# Substitutions in a minibinder against a Bacteroides fragilis protein

Our target is the DUF6973 domain-containing protein from Bacteroides fragilis.

Target sequence: MQHPQVIKKFHDNARKASEAAKKFPGQHNGEGDAVRHVYWSALNTLSENANLAKEFGDAHEQNPGQDIAEKNMDLFNNSIGYQLGDLAKQNKWSEERLFKEIIKYKNDKKLQTKLHP

Starting binder: DPKNTGVLDSPESDGYSFGDVEVLTTAYVRMYKRELKKNGGKLSKQKKKSLRKNLKKLKKFLKKFKKQKPSKSDLKSINYLMKQIDKVLKEIS

Here is the predicted structure of the unmutated complex.
Amino acid sequence: MQHPQVIKKFHDNARKASEAAKKFPGQHNGEGDAVRHVYWSALNTLSENANLAKEFGDAHEQNPGQDIAEKNMDLFNNSIGYQLGDLAKQNKWSEERLFKEIIKYKNDKKLQTKLHP
Amino acid sequence: DPKNTGVLDSPESDGYSFGDVEVLTTAYVRMYKRELKKNGGKLSKQKKKSLRKNLKKLKKFLKKFKKQKPSKSDLKSINYLMKQIDKVLKEIS
Repeated sequence: MQHPQVIKKFHDNARKASEAAKKFPGQHNGEGDAVRHVYWSALNTLSENANLAKEFGDAHEQNPGQDIAEKNMDLFNNSIGYQLGDLAKQNKWSEERLFKEIIKYKNDKKLQTKLHP
Repeated sequence: DPKNTGVLDSPESDGYSFGDVEVLTTAYVRMYKRELKKNGGKLSKQKKKSLRKNLKKLKKFLKKFKKQKPSKSDLKSINYLMKQIDKVLKEIS
């Protein structure tokens, strides 16, 4: 795998996750934000692997544009994404089936969908 | 973290939002660090040239976004990313 292709794939996955999350409220530190982070992390895991996806996710959360509570929420949701991406890879799920599982997690209150002070 | 922010909407003709540039910048900087560890601290001349070209392009986008009156949070992100780019460009010069 060439690094330019990985960068392009993760960027495409970020656009895909953002688009899928738009239909939910709370695009900033709410439900939509959570779905976007979980789906992006899961898609990166599915397309490459959890270790590489985590490296990118952790590096992305070092951006100082968010405070610590926002970063902790994102790191928590990202970790769920790595787990669900691995499950999708193991079970050969489509991206759509993976997204349905993420929504099930959201409905079961397994995602962090608001900040904790 | 792809940000959902409208304050720095890229014109459609440019093809890149701030969120796009943030993700791409983070990815190029991270892959540079992986390549250095993999290759004992050395990059080939061809890889240096390609990396330099892409980072300079991303810096141009960040400068454009900085001029568009970003939010306080976005400004912090822009400055951080430009600093990361400058550090890598210096290291591969």

Every structure and outcome here is a computed prediction, untested by experiment.

## 1. L24F

Provided the binder carries L24F, its hold on the target is predicted to loosen sharply. L24, on the binder's second helix, rests against target H11. With phenylalanine there is no reliable bound structure, so we can only infer that the ring fits poorly. The starting design remains our incumbent, the best so far.

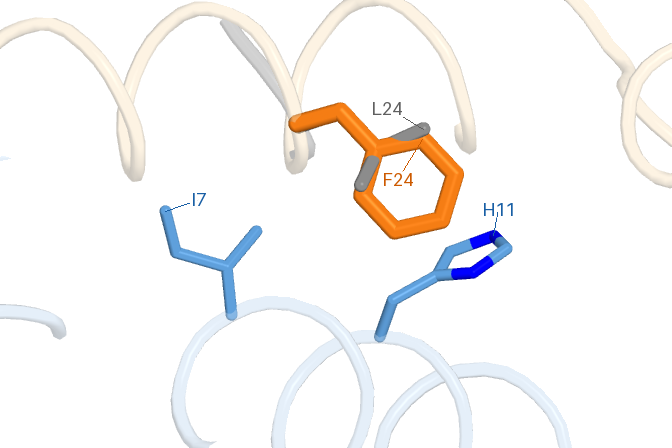
L24F, overlaid on the earlier pose, with the old side chain gray, the new one orange, and target I7 and H11 blue. Here and below, any dashes link polar atoms that lie close in one sampled model; the description keeps to bonds found in a majority of the models.

## 2. D1Q and M31N

For D1Q with M31N, the predicted binding call is: greatly weakened relative to the incumbent. Binder D1, in the opening loop, has no steady partner, while M31, on helix 2, lies against target H3, I7 and F56. The variant cannot be placed confidently. Putting a short, polar asparagine on that largely hydrophobic patch is the likelier problem, though the substitutions are not separated. We keep neither.

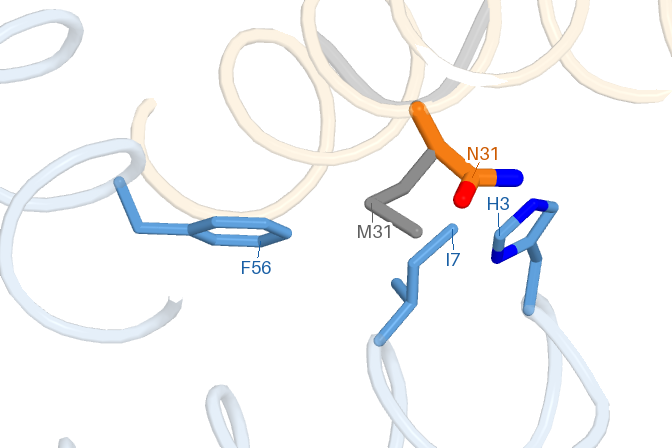
M31N, overlaid on the earlier pose, with target H3, I7 and F56.

## 3. R30D and Y80E

Taken as a pair, R30D and Y80E appear to strongly disfavor modelled binding. Binder R30, on helix 2, forms a salt bridge with target E55 and touches F56. Binder Y80, on helix 4, covers the target's loop residues N63 and P64. No dependable complex emerges afterward. Aspartate may repel E55, and glutamate lacks tyrosine's flat surface, but we cannot divide the blame. The incumbent stays.

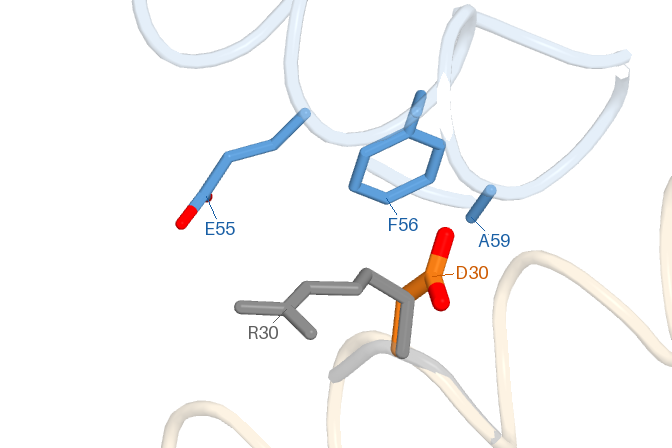
R30D, overlaid on the earlier pose, with target E55, F56 and A59.

## 4. V23I

The V23I variant is predicted to bind more tightly than the incumbent. On binder helix 2, valine sits against target A14. Isoleucine, one carbon larger, only brushes target H11, A14, W40 and H60. The binder also shifts, and its T26 loses contact with target H60. These contacts do not clearly explain the gain. We carry V23I forward.

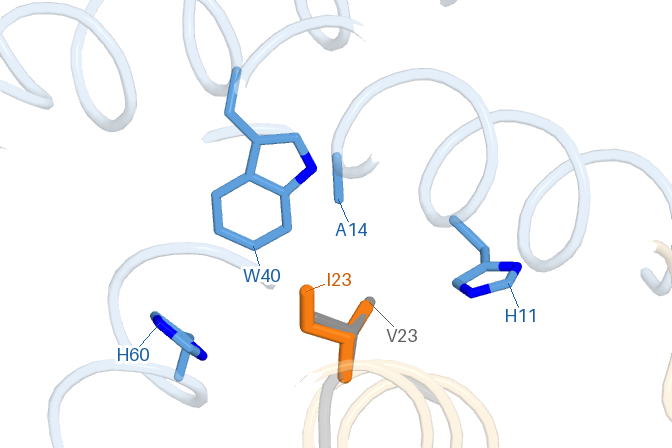
V23I among target H11, A14, W40 and H60.

## 5. L24H and K76S

L24H with K76S versus the incumbent: much weaker in prediction. Binder L24 meets target H11, whereas K76, on binder helix 4, merely grazes target P64. The variant has no trustworthy placement. A second ring at position 24 accompanies a second large drop, which makes histidine the suspect without clearing K76S. Both are dropped.

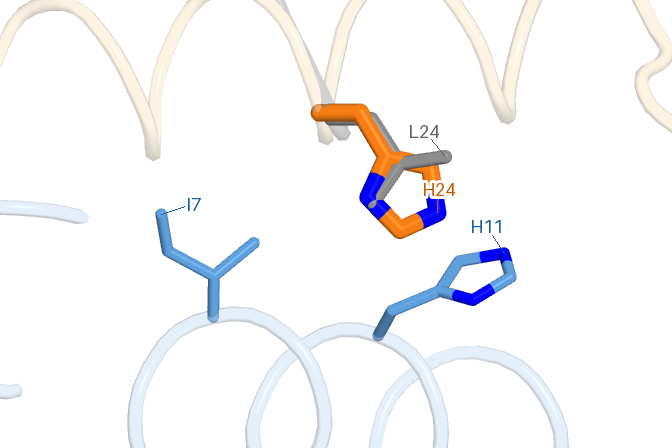
L24H, overlaid on the earlier pose, with target I7 and H11.

## 6. Y28F

With Y28F present, the binder's hold is expected to loosen greatly. This helix 2 substitution removes only a hydroxyl, and both rings lean on target I7. The contacts leave the loss unexplained, and we retain tyrosine.

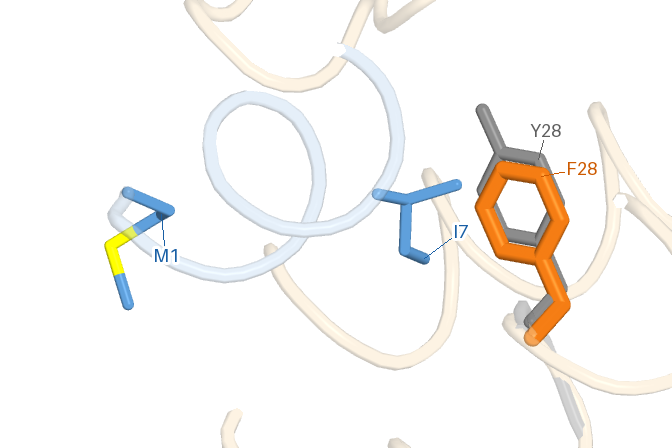
Y28F beside target M1 and I7.

## 7. D1Y and D20S

For D1Y with D20S, the computed call is much weaker binding than the incumbent's. Binder D1 still has no steady partner. D20, on binder helix 2, nestles against target H11, hydrogen-bonds to it, and forms a salt bridge with target R15. The variant yields no reliable complex. Short, neutral serine cannot replace that charge pairing, a plausible cause, although D20S is never tried alone. Neither substitution survives.

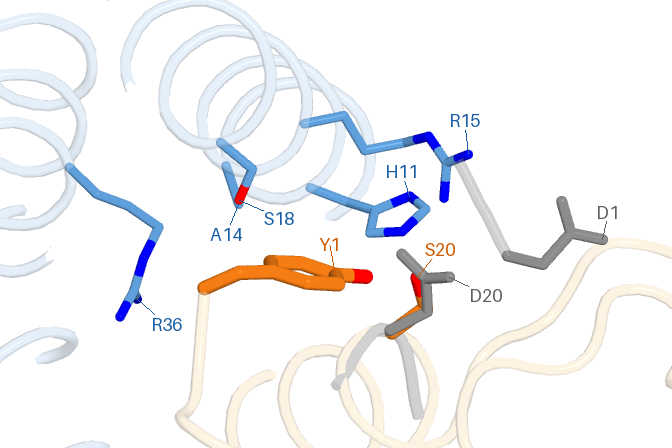
The D1Y and D20S variant, overlaid on the earlier pose, with target H11, A14, R15, S18 and R36.

## 8. R30F

Taken on its own, R30F appears to favor predicted binding. Arginine touches target E55 and F56 and pairs its charge with E55. Phenylalanine gives up the salt bridge, keeps both neighbors and adds target L52. We can infer that covering this hydrophobic stretch of helix is worth more than the charge pair.

Nearby contacts rearrange too. Binder I23 settles against target W40, binder T26 trades target A59 for F56 and H60, and binder M31 leaves F56. R30F joins the incumbent.

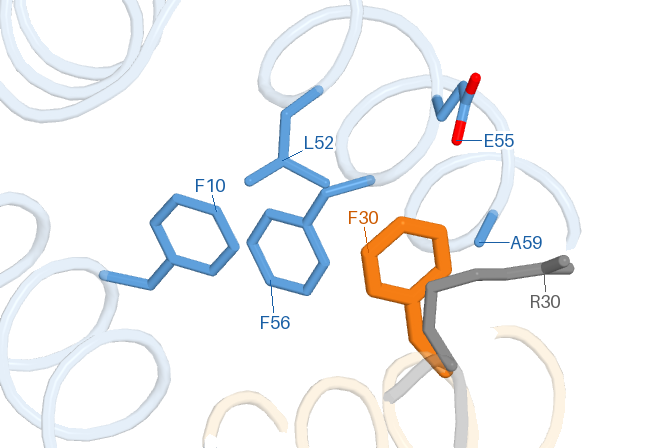
R30F with target F10, L52, E55, F56 and A59.

## 9. K3F and I23V

The complex with the K3F and I23V variant is modelled as tighter than the incumbent's. In the binder's opening loop, K3 has no steady contact, and F3 just grazes target I7. Binder position 23, valine once more, keeps target H11 and W40 and adds A14.

Notice the rest of that loop: binder D1 and N4 gain backbone hydrogen bonds to target Q5, and binder T5 rests against it. Meanwhile, binder M31 and E35 lose target H3. A better-seated loop may explain the gain, but neither substitution earns the credit alone. Both go forward.

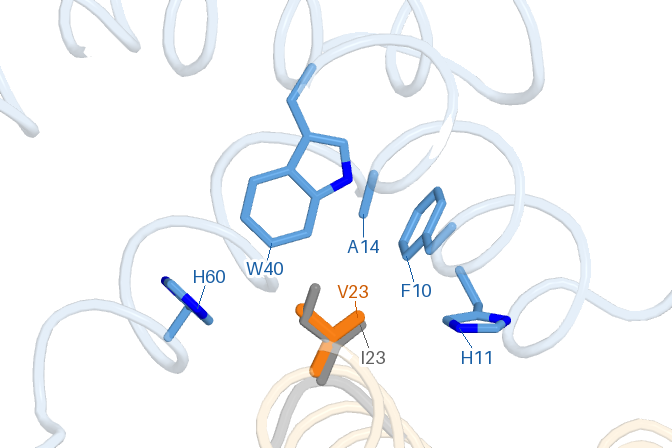
I23V among target F10, H11, A14, W40 and H60.

## 10. P2V and E22D

P2V with E22D versus the incumbent: about equivalent in predicted binding. In the binder's loop, P2 skims target Q5 and I7, while V2 skims target Q2, H3, P4 and I7. Binder N4 loses its bond to Q5. On binder helix 2, the shorter D22 keeps the hydrogen bond to target H60 but no longer lies against it. These losses seem tolerable, and the incumbent stands.

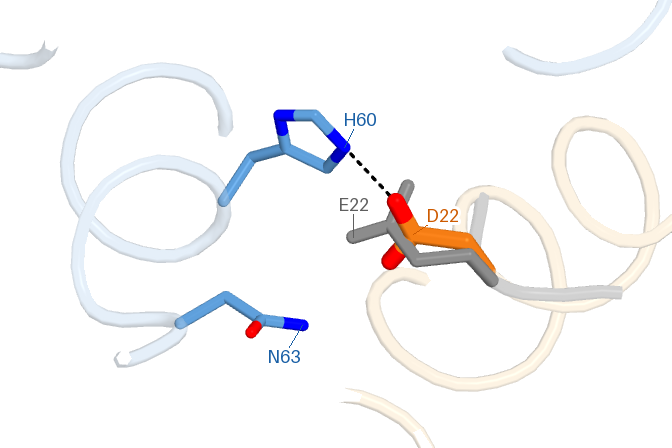
E22D beside target H60 and N63.

## 11. D1L

With D1L in place, the binder's predicted hold stays about the same. Either residue hydrogen-bonds to target Q5 through its backbone, which probably explains why the side chain matters little. We keep D1.

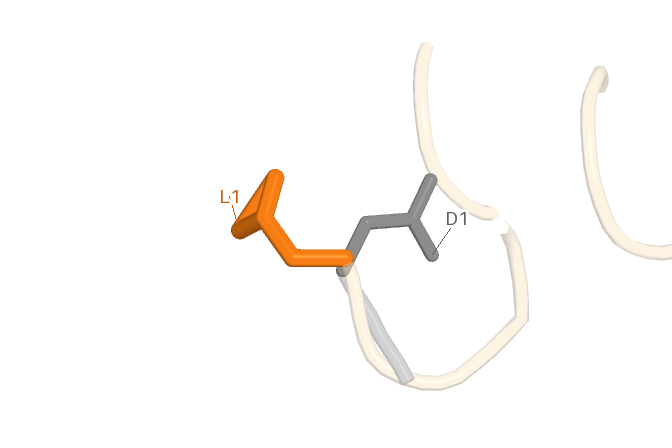
D1L, with no target residue near enough to draw.

## 12. V23Y

For V23Y, the predicted binding call is: weakened relative to the incumbent. Valine touches target H11, A14 and W40. Tyrosine keeps those, reaches target F10, F56 and H60, and hydrogen-bonds to W40 and the F10 backbone. Binder E22 even gains a hydrogen bond to target N63.

So why the decline? The contacts alone don't say. Perhaps the large ring crowds a site suited to valine or isoleucine. Valine stays.

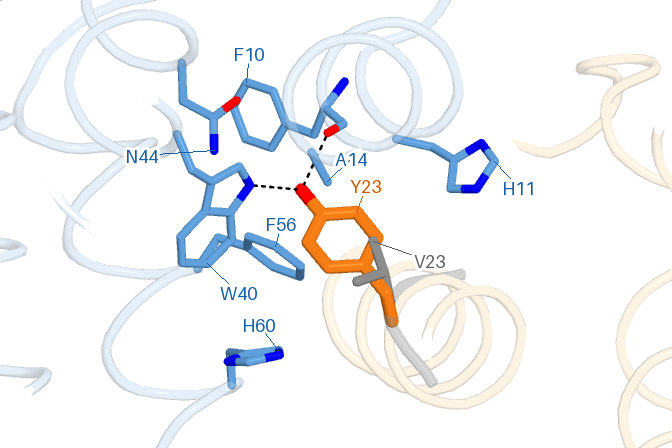
V23Y among target F10, H11, A14, W40, N44, F56 and H60.

## 13. L24M and A27R

Taken together, L24M and A27R appear to strongly disfavor computed binding. Binder L24 meets target H11, and A27, a helical turn along, tucks against target I7 and F56. The variant finds no convincing bound arrangement. A long, charged arginine probably suits that hydrophobic spot poorly, though methionine may contribute. We take neither.

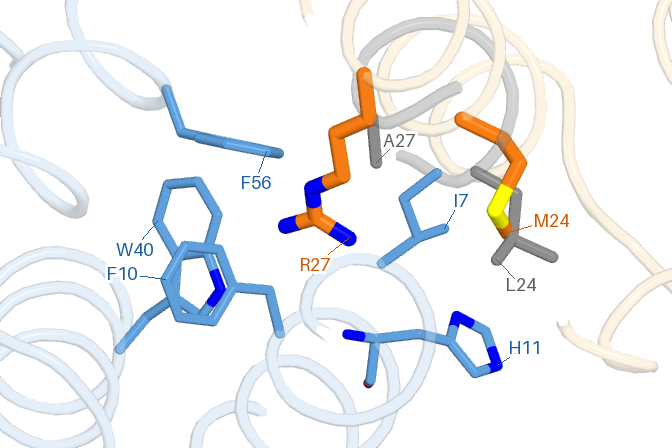
A27R and L24M with target I7, F10, H11, W40 and F56.

## 14. L24Q and F30M

The variant with L24Q and F30M is expected to bind less tightly than the incumbent. Glutamine keeps leucine's contact with target H11 and adds a hydrogen bond. Methionine, like phenylalanine, meets target L52, E55 and F56.

Around H11, binder V7 gains a contact and Y16 a hydrogen bond, while binder D20 loses its hydrogen bond and V23 its contact. Y16 also reaches target R15, and binder E22 loses its bond to target H60. The cost could lie in this reshuffling or in losing the ring at position 30. The incumbent remains.

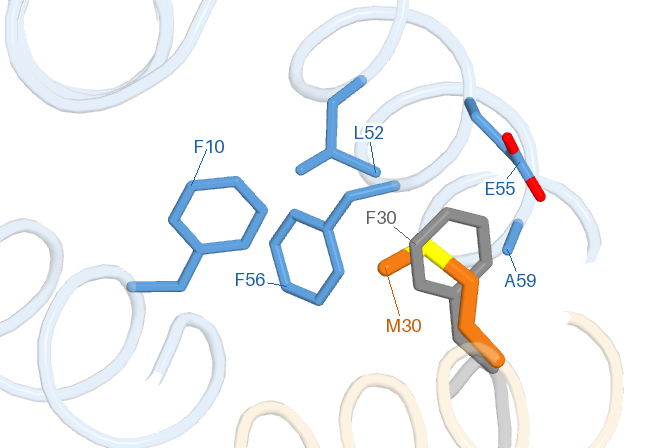
F30M with target F10, L52, E55, F56 and A59.

## 15. E22D and Y28F

E22D with Y28F versus the incumbent: roughly equivalent, as modelled. Binder D22 again keeps only the hydrogen bond to target H60, and binder F28, like tyrosine, leans on target I7. Recall that Y28F is very costly in step 6. Its effect apparently depends on the surrounding sequence, so we cannot call the hydroxyl essential. Neither substitution is adopted.

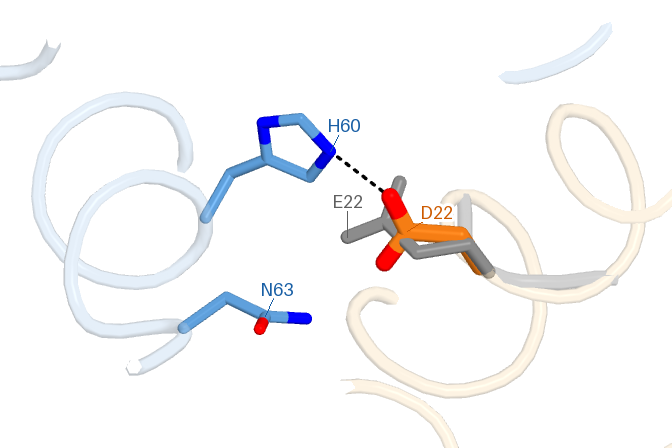
E22D with target H60 and N63.

## 16. S73T

Provided S73T is present, the predicted grip holds about steady. On binder helix 4, serine hydrogen-bonds to the backbone of target G65, while threonine rests against that loop residue instead. One small interaction may offset the other. We keep serine.

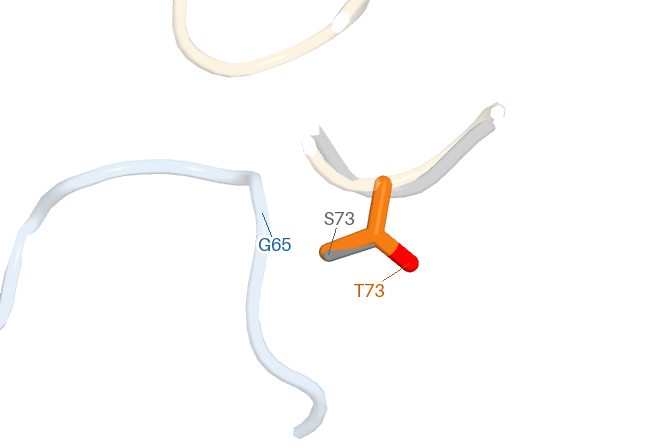
S73T beside target G65.

## The resulting design and what the target wants

The best design is the incumbent from step 9, predicted to bind far better than the start. With position 23 back at valine, it differs only by K3F and R30F.

Final binder: DPFNTGVLDSPESDGYSFGDVEVLTTAYVFMYKRELKKNGGKLSKQKKKSLRKNLKKLKKFLKKFKKQKPSKSDLKSINYLMKQIDKVLKEIS

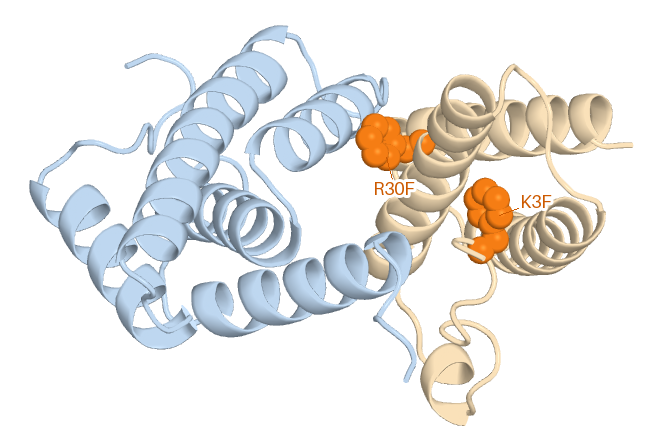
The whole final complex, target pale blue and binder pale orange, with the changed side chains F3 and F30 as orange spheres.

The predictions favor a binder whose second helix lays a hydrophobic face across the target's helices. That means valine or isoleucine at 23 near target A14 and W40, leucine at 24 against target H11, and a small alanine at 27 against target I7 and F56. Binder Y28 and M31 also cover I7, with tyrosine the safer ring at 28. The clearest lasting single gain is phenylalanine at 30, over target L52, E55 and F56.

Around that face, the favored design keeps polar partners: binder D20 for target H11 and R15, an acid at 22 for target H60, and binder R34 for target E55. Its opening loop meets target Q5, and its S73, S77 and Y80 hold the target loop from N63 to G65.

The predictions argue against phenylalanine at 24 and tyrosine at 23. On the less certain evidence of paired substitutions, they also discourage other replacements of L24, arginine at 27, asparagine at 31, acids at 30 and 80, and losing the acid at 20. Above all, they seem to favor side chains that fit the space over those that simply make more contacts.